# Designing a nanobody against a Clostridiaceae Se/S carrier-like protein

The target is a putative Se/S carrier protein-like domain-containing protein from Clostridiaceae.

Target sequence: MEKEFHVITFESTHYAIMIEKKLKGKYNVQTIPTPREITASCGLSIMFQNQELDEIIQELINLEVDKNMFDIYKIVKTDKGKKAEQINWR

Starting nanobody, numbered sequentially rather than by an antibody scheme: DVQLVESGGGSVQAGGSLRLSCAASGRTSSLVIMAWFRQAPGKEREFVVAISWLFDTISYADSVKGRFTISVDNAKDTVYLQMNSLKPEDTAVYYCAASQKYDPDYTNMDYWGLGTQVTVSS

Modelled complex:
């Protein structure tokens, strides 16, 4: 079975903290160190499970923040390796 | 839900080897850590080894480094523990554990197997 999960990456720690506060309590999210497969300005990311993707995207759209300040990646782990794919969420 | 089933336990003479398996079933794609713990009679359960898929790290307890090796077959959702150069102090019930959460100290595993007995004779 492949392992898959999503992370939100940020351009700064300020946005990481802001988004964590918004999502925590509503969704099952956890702040983690940014996986090394992802190039991002901030070393913190928010991990969440795949089934929450659509609802979390809607939350981010509704926050009316500059969408250039964060990205969403899907991380997939298989026997052949691990890769991160950027999600077009807008 | 995730279920974990250990197998491969048994009795062996000191210096021998055993290979444990932990088969995971259910919603296994959400797991980020799998680990082995053990509990000897009259002792607290202790960490043996863990693998994290988030960061591709493997962490061994000092008491087993160089003797035990963890490996994974993702196609079967199975984790293996190869135990070499076994000592009587390795005698314990070995538990497979797994988590959907990042937990770098391995203190709050979400799922536990029922355990498999390993007995190492002098």
């Amino acid at each position: 079975m492949e392992k898959e999960f999503h992370v939100i990456t940020f351009e700064s720690t300020h946005y990481a903290i802001m988004i964590e506060k918004k999502l925590k309590g509503k969704y099952n999210v956890q702040t983690i160190p940014t996986p090394r497969e992802i190039t991002a300005s901030c070393g913190l990311s928010i991990m969440f499970q795949n089934q929450e993707l659509d609802e979390i995207i809607q939350e981010l759209i509704n926050l009316e923040v500059d969408k250039n300040m964060f990205d969403i990646y899907k991380i997939v782990k298989t026997d052949k390796g691990k890769k991160a794919e950027q999600i077009n969420w807008r | 839900d995730v279920q974990l089933v250990e197998s491969g336990g048994g009795s062996v003479q000191a210096g021998g080897s055993l290979r444990l398996s932990c088969a995971a079933s259910g919603r296994t794609s959400s797991l980020v850590i799998m680990a082995w713990f053990r509990q000897a009679p009259g002792k607290e359960r202790e960490f043996v080894v863990a693998i994290s898929w988030l960061f591709d790290t493997i962490s061994y307890a000092d008491s087993v480094k160089g003797r035990f090796t963890i490996s994974v077959d993702n196609a079967k959702d199975t984790v293996y523990l190869q135990m070499n150069s076994l000592k009587p102090e390795d005698t314990a019930v070995y538990y497979c554990a797994a988590s959907q959460k990042y937990d770098p100290d391995y203190t709050n595993m979400d799922y536990w197997g029922l355990g498999t007995q390993v007995t190492v004779s002098s």

Every structure and every change in binding described here is a prediction, not a measurement.

## Design 1: Y102L

Problem: What happens when leucine replaces Y102 in the nanobody's CDR3?

Solution: The substitution is predicted to destabilize the complex greatly. Y102 rests against target I32 and P33 and forms a backbone hydrogen bond with target Q30. With leucine, no reliable binding arrangement emerges, which suggests that this patch favors a broad ring over a smaller, branched side chain.

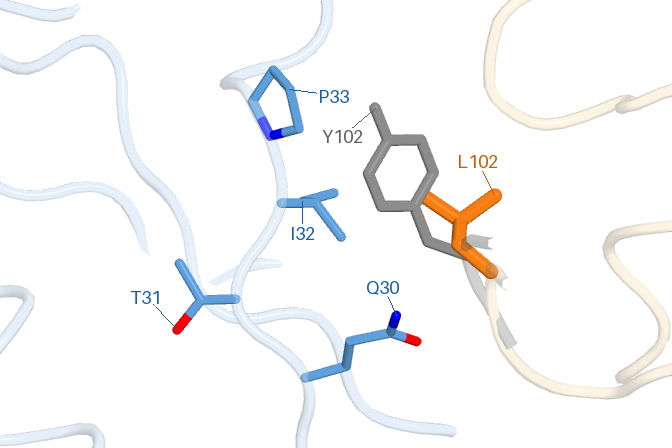
Y102L beside target Q30, I32 and P33, with the old side chain gray, the new one orange and target residues blue. These views use one predicted model apiece and draw its polar contacts as dashes; only those that persist from model to model count as bonds in the text.

## Design 2: L54G

Problem: How does the starting design respond to L54G in CDR2?

Solution: Strong destabilization is predicted. L54 nestles against target F5, I32 and M47, with a backbone hydrogen bond to target K82. Glycine removes the nonpolar side chain and loosens the backbone, either of which could explain why the model cannot place the binder reliably.

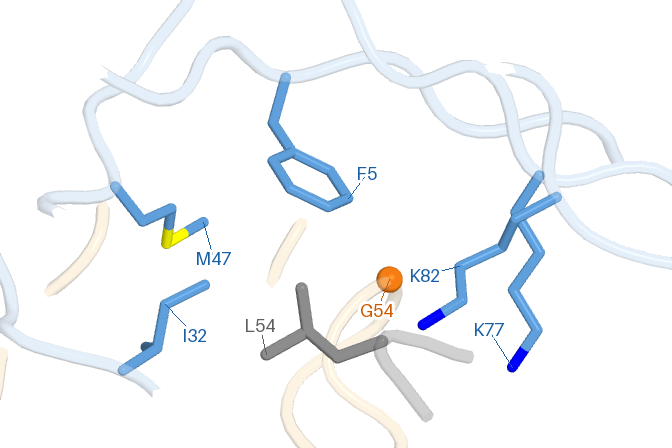
L54G with target F5, I32, M47 and K82.

## Design 3: S29L, S30N, D56S

Problem: What follows from combining S29L and S30N in CDR1 with D56S in CDR2?

Solution: Together they are predicted to destabilize the complex. Binder S29 touches target M1 and pairs backbones with target E4, while binder S30 grazes target Q49. D56 forms salt bridges with target R36, K77 and K82, despite the like charge of nearby target E37. The new arrangement is uncertain. Losing those bridges is a plausible cost, though no substitution is isolated.

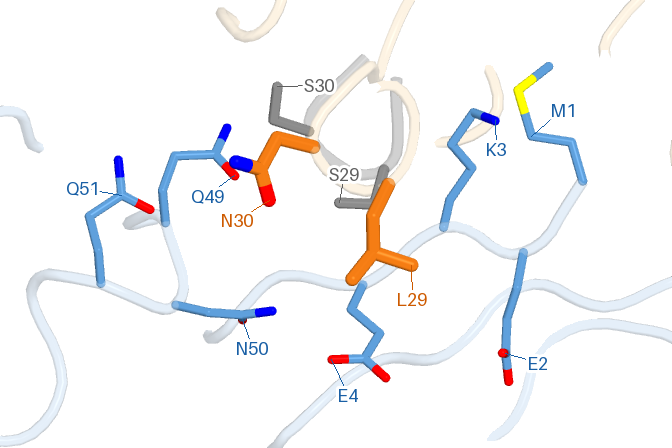
S29L and S30N near target M1, E4 and Q49.

## Design 4: L54M, F55I

Problem: What is the effect of exchanging two nonpolar CDR2 residues through L54M and F55I?

Solution: The pair is predicted to destabilize the complex severely. Binder L54 and F55 together cover target F5, I32, P33 and M47, and their replacements yield no dependable structure. Both remain hydrophobic, so shape probably matters at one or both positions.

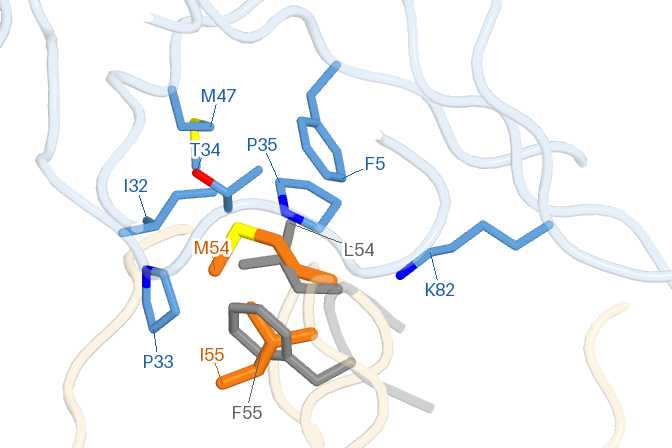
L54M and F55I with target F5, I32, P33 and M47.

## Design 5: S29P, L54K

Problem: How does the nanobody fare with S29P in CDR1 and L54K in CDR2?

Solution: A large loss of stability is predicted, and the binding arrangement is unresolved. Proline lacks the amide hydrogen that binder S29 may use to pair with target E4. Lysine brings a charge to the nonpolar patch around target F5. Either could be responsible.

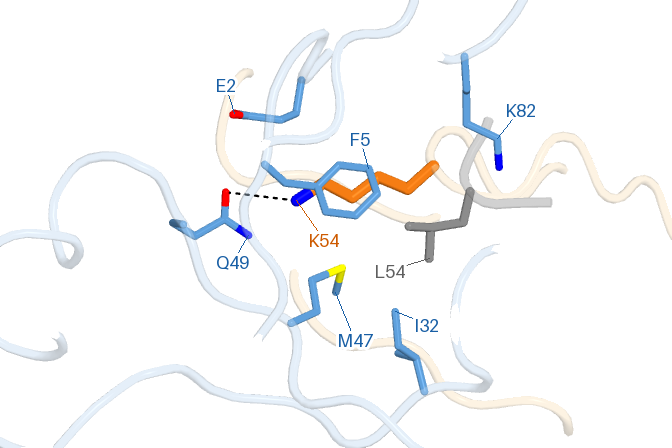
L54K with target F5, I32, M47 and K82.

## Design 6: Q100L

Problem: What does Q100L in CDR3 do?

Solution: It is predicted to stabilize the complex greatly, and this becomes the working design. Leucine, like glutamine, only brushes target M47 and Q49, so its own contacts do not explain the gain. Elsewhere, binder V32 gains packing with target M47, W53 with target F5, and F55 with target P35. Binder S29 loses its packing with target M1, and L54 with target I32 and M47. The benefit may come from the loops settling differently.

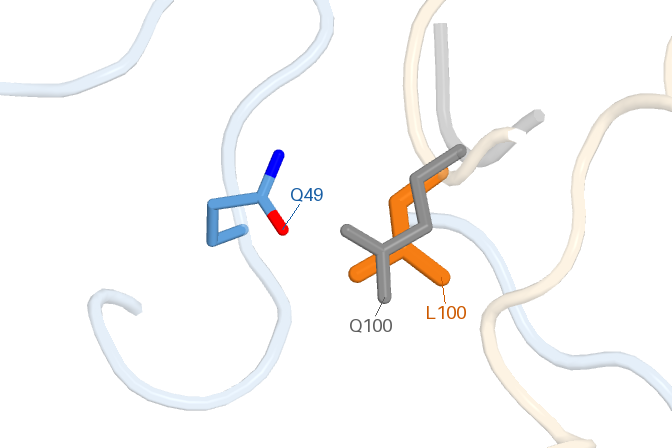
Q100L beside target Q49.

## Design 7: S30H, L100I, Y102E

Problem: How does the working design take S30H in CDR1 with L100I and Y102E in CDR3?

Solution: The trio is predicted to destabilize the complex sharply. Binder S30 now hydrogen-bonds to target N50, L100 lies at the edge of target M47, and Y102 covers target I32 and P33. The variant cannot be positioned with confidence. Losing the tyrosine ring may matter, as in design 1, but the other substitutions could contribute.

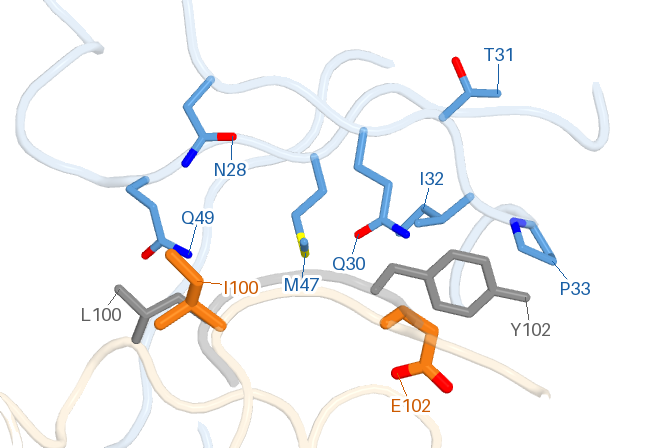
Y102E and L100I near target I32, P33, M47 and Q49.

## Design 8: R27L, L31I

Problem: What comes of placing R27L and L31I together in CDR1?

Solution: The prediction is a much less stable complex. Binder position 27 trades a glancing contact with target Q51 for packing against target M1, while position 31 stays peripheral. Binder S29 and S30 gain hydrogen bonds to target Q51 and Q49, respectively. However, S29 loses its backbone pairing with target E4, and W53 loses both its packing with target F5 and its bond to target K82. Those losses may outweigh the gains.

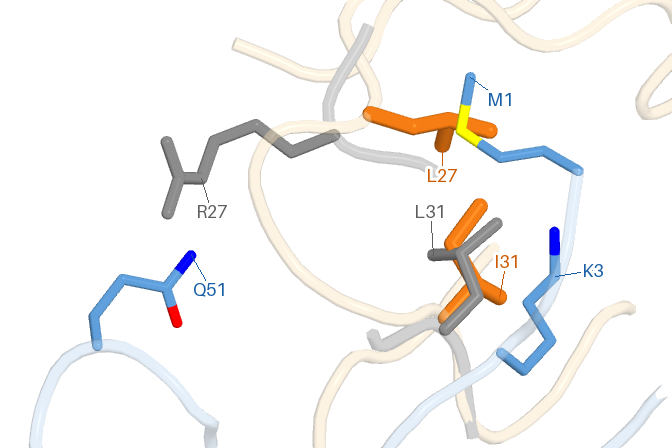
L31I and R27L with target M1, K3 and Q51.

## Design 9: L31K, W53A

Problem: What results from L31K in CDR1 alongside W53A in CDR2?

Solution: These substitutions are predicted to destabilize the complex heavily, leaving no trustworthy structure. Binder W53 lies against target K3, F5 and K77, a surface alanine is too small to cover. Binder L31 only skims target K3 and F5, but lysine there might repel K3.

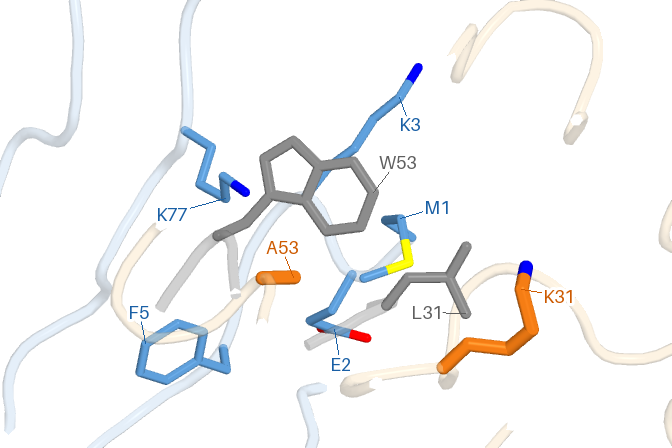
W53A and L31K with target K3, F5 and K77.

## Design 10: T28A, Y102R

Problem: How do T28A in CDR1 and Y102R in CDR3 affect the working design?

Solution: Predicted stability falls steeply, and no convincing arrangement is found. Binder T28 makes only light contact with target M1 and K3. Suspicion therefore leans toward arginine, a charged, flexible substitute for the ring on target I32 and P33, although it is not tested alone.

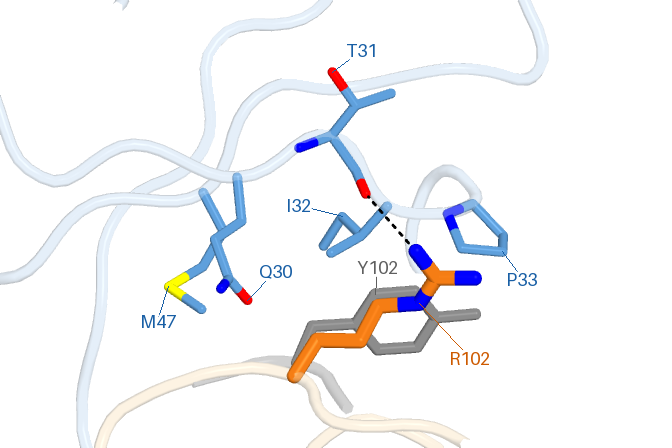
Y102R with target Q30, I32 and P33.

## Design 11: K101R, D105Y

Problem: What is the effect of K101R and D105Y, both in CDR3?

Solution: The pair is predicted to leave stability essentially unchanged and is not kept. Arginine, like lysine, only grazes target Q30 and M47, and binder position 105 has no lasting target contact either way. Binder D77 loses a salt bridge to target K3 and a hydrogen bond to target M1, with little apparent net cost.

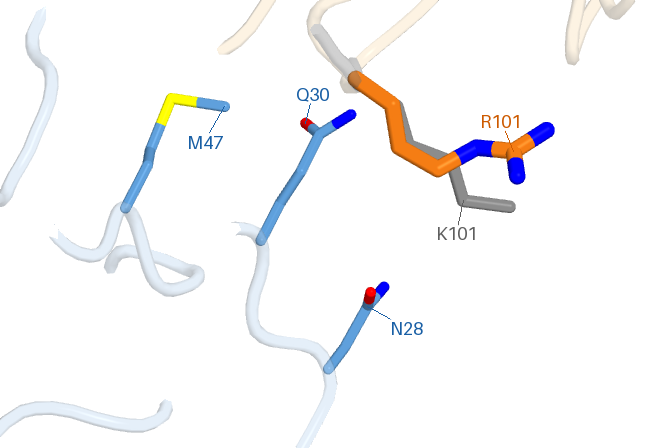
K101R near target N28, Q30 and M47.

## Design 12: S29Y, W53M, F55Y

Problem: What happens with S29Y in CDR1 plus W53M and F55Y in CDR2?

Solution: Major destabilization is predicted, with the binder's placement in doubt. Tyrosine adds bulk where binder S29 pairs with target E4, and methionine removes the rings that lie against target K3, F5 and K77. F55Y brings a hydroxyl to nonpolar target I32, P33 and P35. These possible costs cannot be separated.

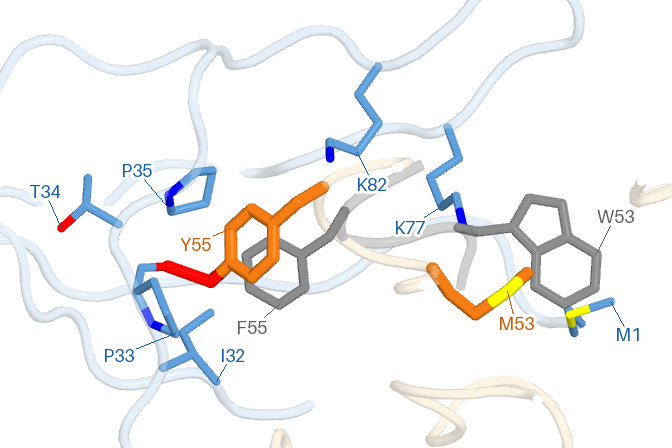
F55Y and W53M with target I32, P33, P35 and K77.

## Design 13: L31I, W53F, L100E

Problem: How does the complex respond to L31I, W53F and L100E, one in each CDR?

Solution: No appreciable change in stability is predicted, and the working design stands. Phenylalanine gives up packing with target F5 but keeps it with target K3 and K77, along with the backbone bond to target K82. An aromatic ring may therefore suffice at binder position 53. Binder positions 31 and 100 remain marginal contacts, and glutamate's acceptance here argues against a strictly hydrophobic role for 100.

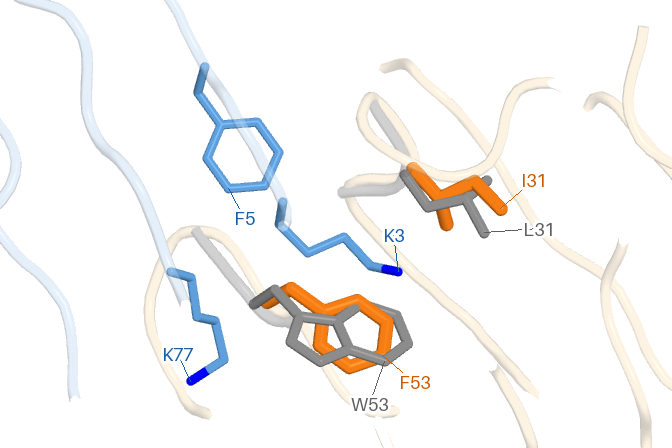
W53F and L31I with target K3, F5 and K77.

## Design 14: S30P, F55A

Problem: What do S30P in CDR1 and F55A in CDR2 do together?

Solution: They are predicted to destabilize the complex greatly. Proline exchanges serine's hydrogen bond to target N50 for packing against target E2 and F5, while alanine leaves target I32, P33 and P35 behind. The binder shifts, and despite some new contacts, its S29, V32 and W53 lose their hold on target E4, F5 and K3, respectively. Either substitution could drive that shift.

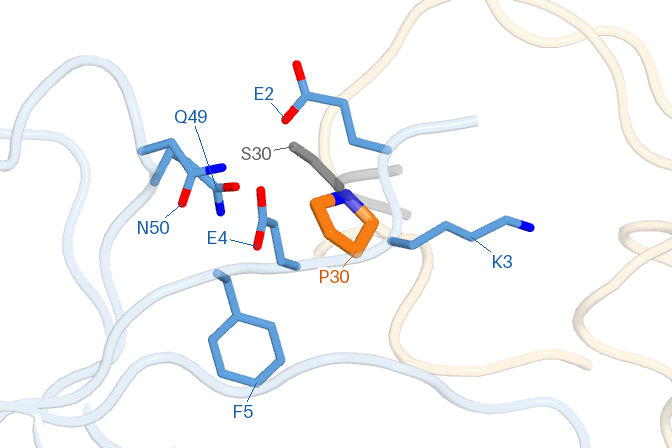
S30P near target E2, F5 and N50.

## Design 15: S29N, L54V

Problem: What follows from S29N in CDR1 with L54V in CDR2?

Solution: The combination is predicted to destabilize the complex. Asparagine keeps the backbone pairing with target E4, adds another hydrogen bond to it and touches target M1. Valine retains target F5 and K82 and also reaches target M47. Binder Y102 loses its packing with target P33, and binder D77 its bond to target M1, but the contacts give no clear explanation.

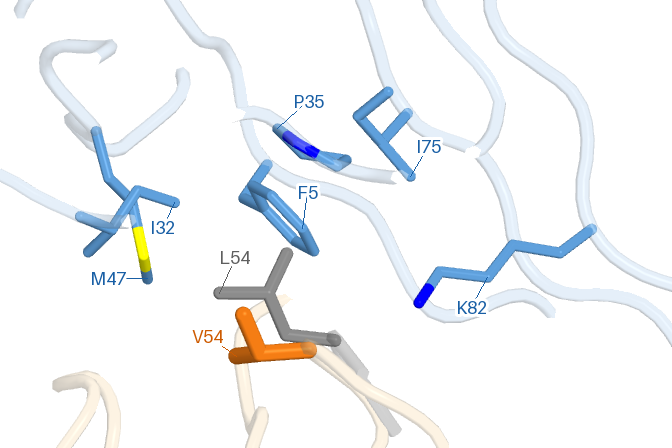
L54V with target F5, M47 and K82.

## Design 16: S30W, L54D, F55I

Problem: How does the working design fare with S30W in CDR1 and L54D and F55I in CDR2?

Solution: The complex is predicted to be far less stable, and its geometry is uncertain. Tryptophan replaces a small hydrogen-bonding partner of target N50, aspartate puts charge beside target F5, and isoleucine removes the ring from target P33 and P35. Each is a plausible liability.

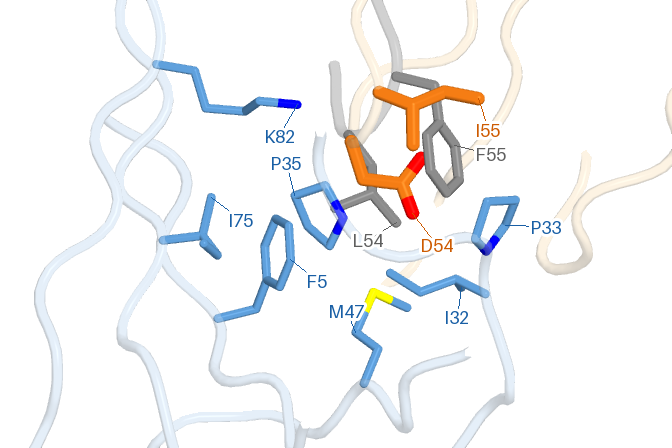
L54D and F55I with target F5, I32, P33 and P35.

## Design 17: L31I

Problem: What does L31I in CDR1 do by itself?

Solution: It is predicted to destabilize the complex strongly. Leucine brushes target K3 and F5, whereas isoleucine brushes only K3. Although a few contacts form elsewhere, binder V32 loses its packing with target F5 and M47, and W53 with target F5. Branching near the backbone may disturb these neighbors, though design 13 suggests the effect depends on context.

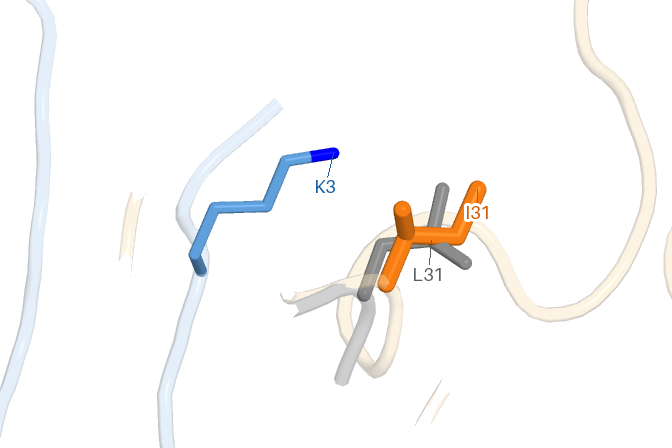
L31I beside target K3.

## Design 18: K101R, D110Q

Problem: What results from pairing K101R with D110Q in CDR3?

Solution: The pair is predicted to stabilize the complex, and both substitutions join the working design. Where lysine made only faint contacts, arginine hydrogen-bonds to target N28 and lies against target Q30, polar partners suited to its guanidinium group. Binder R27 gains hydrogen bonds to target Q49 and Q51. Binder position 110 has no persistent target contact, but K101R brings no gain in design 11, so D110Q may help indirectly.

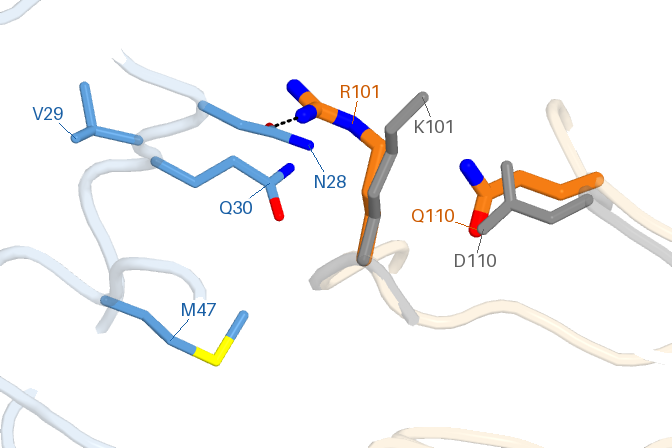
K101R with target N28, Q30 and M47.

## Design 19: L31I, S52D, D105Y

Problem: What happens when L31I in CDR1, S52D in CDR2 and D105Y in CDR3 are added?

Solution: Together they are predicted to stabilize the complex, and all are carried forward. Binder position 31 swaps packing against target K3 for a backbone hydrogen bond to it. Binder T28 also bonds to K3, while binder M34 and W53 gain packing with target M1. Binder F55 loses its packing with target I32, and binder D77 its salt bridge to target K3. Positions 52 and 105 make no sustained target contact. Given design 17, the gain probably depends on the combination or the altered background.

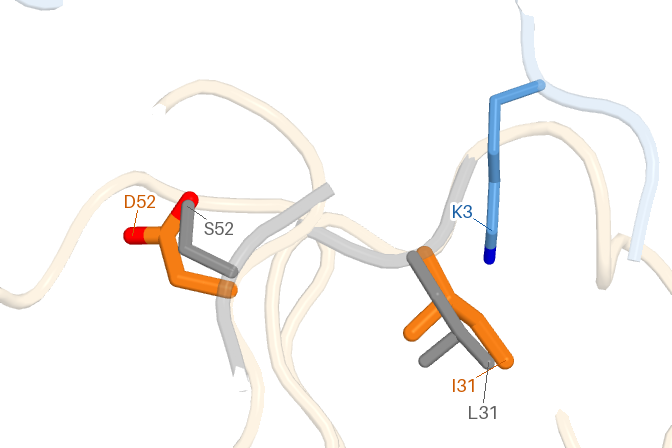
L31I and S52D, with target K3.

## What the target wants from a binder

The best design overall is design 19, which carries L31I, S52D, Q100L, K101R, D105Y and D110Q. Its interface is modelled with confidence, and its complex is predicted to be far more stable than the starting one.

Final sequence: DVQLVESGGGSVQAGGSLRLSCAASGRTSSIVIMAWFRQAPGKEREFVVAIDWLFDTISYADSVKGRFTISVDNAKDTVYLQMNSLKPEDTAVYYCAASLRYDPYYTNMQYWGLGTQVTVSS

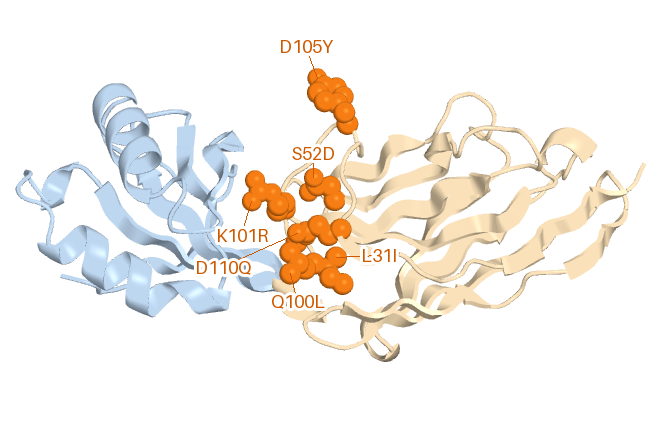
The final complex, with the target pale blue, the binder pale orange and side chains that differ from the start as orange spheres.

The predictions favor nonpolar cover for the target's F5, I32, P33 and M47. On the binder, that means tyrosine at 102, leucine at 54, phenylalanine at 55 and an aromatic ring at 53, supported by V32. Only 54 and 102 among these are tested singly.

Around that core, the favored design keeps small serines at 29 and 30 for hydrogen bonds to target E4 and N50, and D56 facing the target's positive R36, K77 and K82. Binder R101 reaches target N28 and Q30. Leucine is favored over glutamine at binder position 100, although it has little direct contact.

The predictions argue against replacing Y102, L54 or F55, even with similar residues, and against combinations that remove the ring at 53 or put bulk or proline at 29 and 30. Even a conservative substitution such as L31I needs judging in the exact background that will carry it.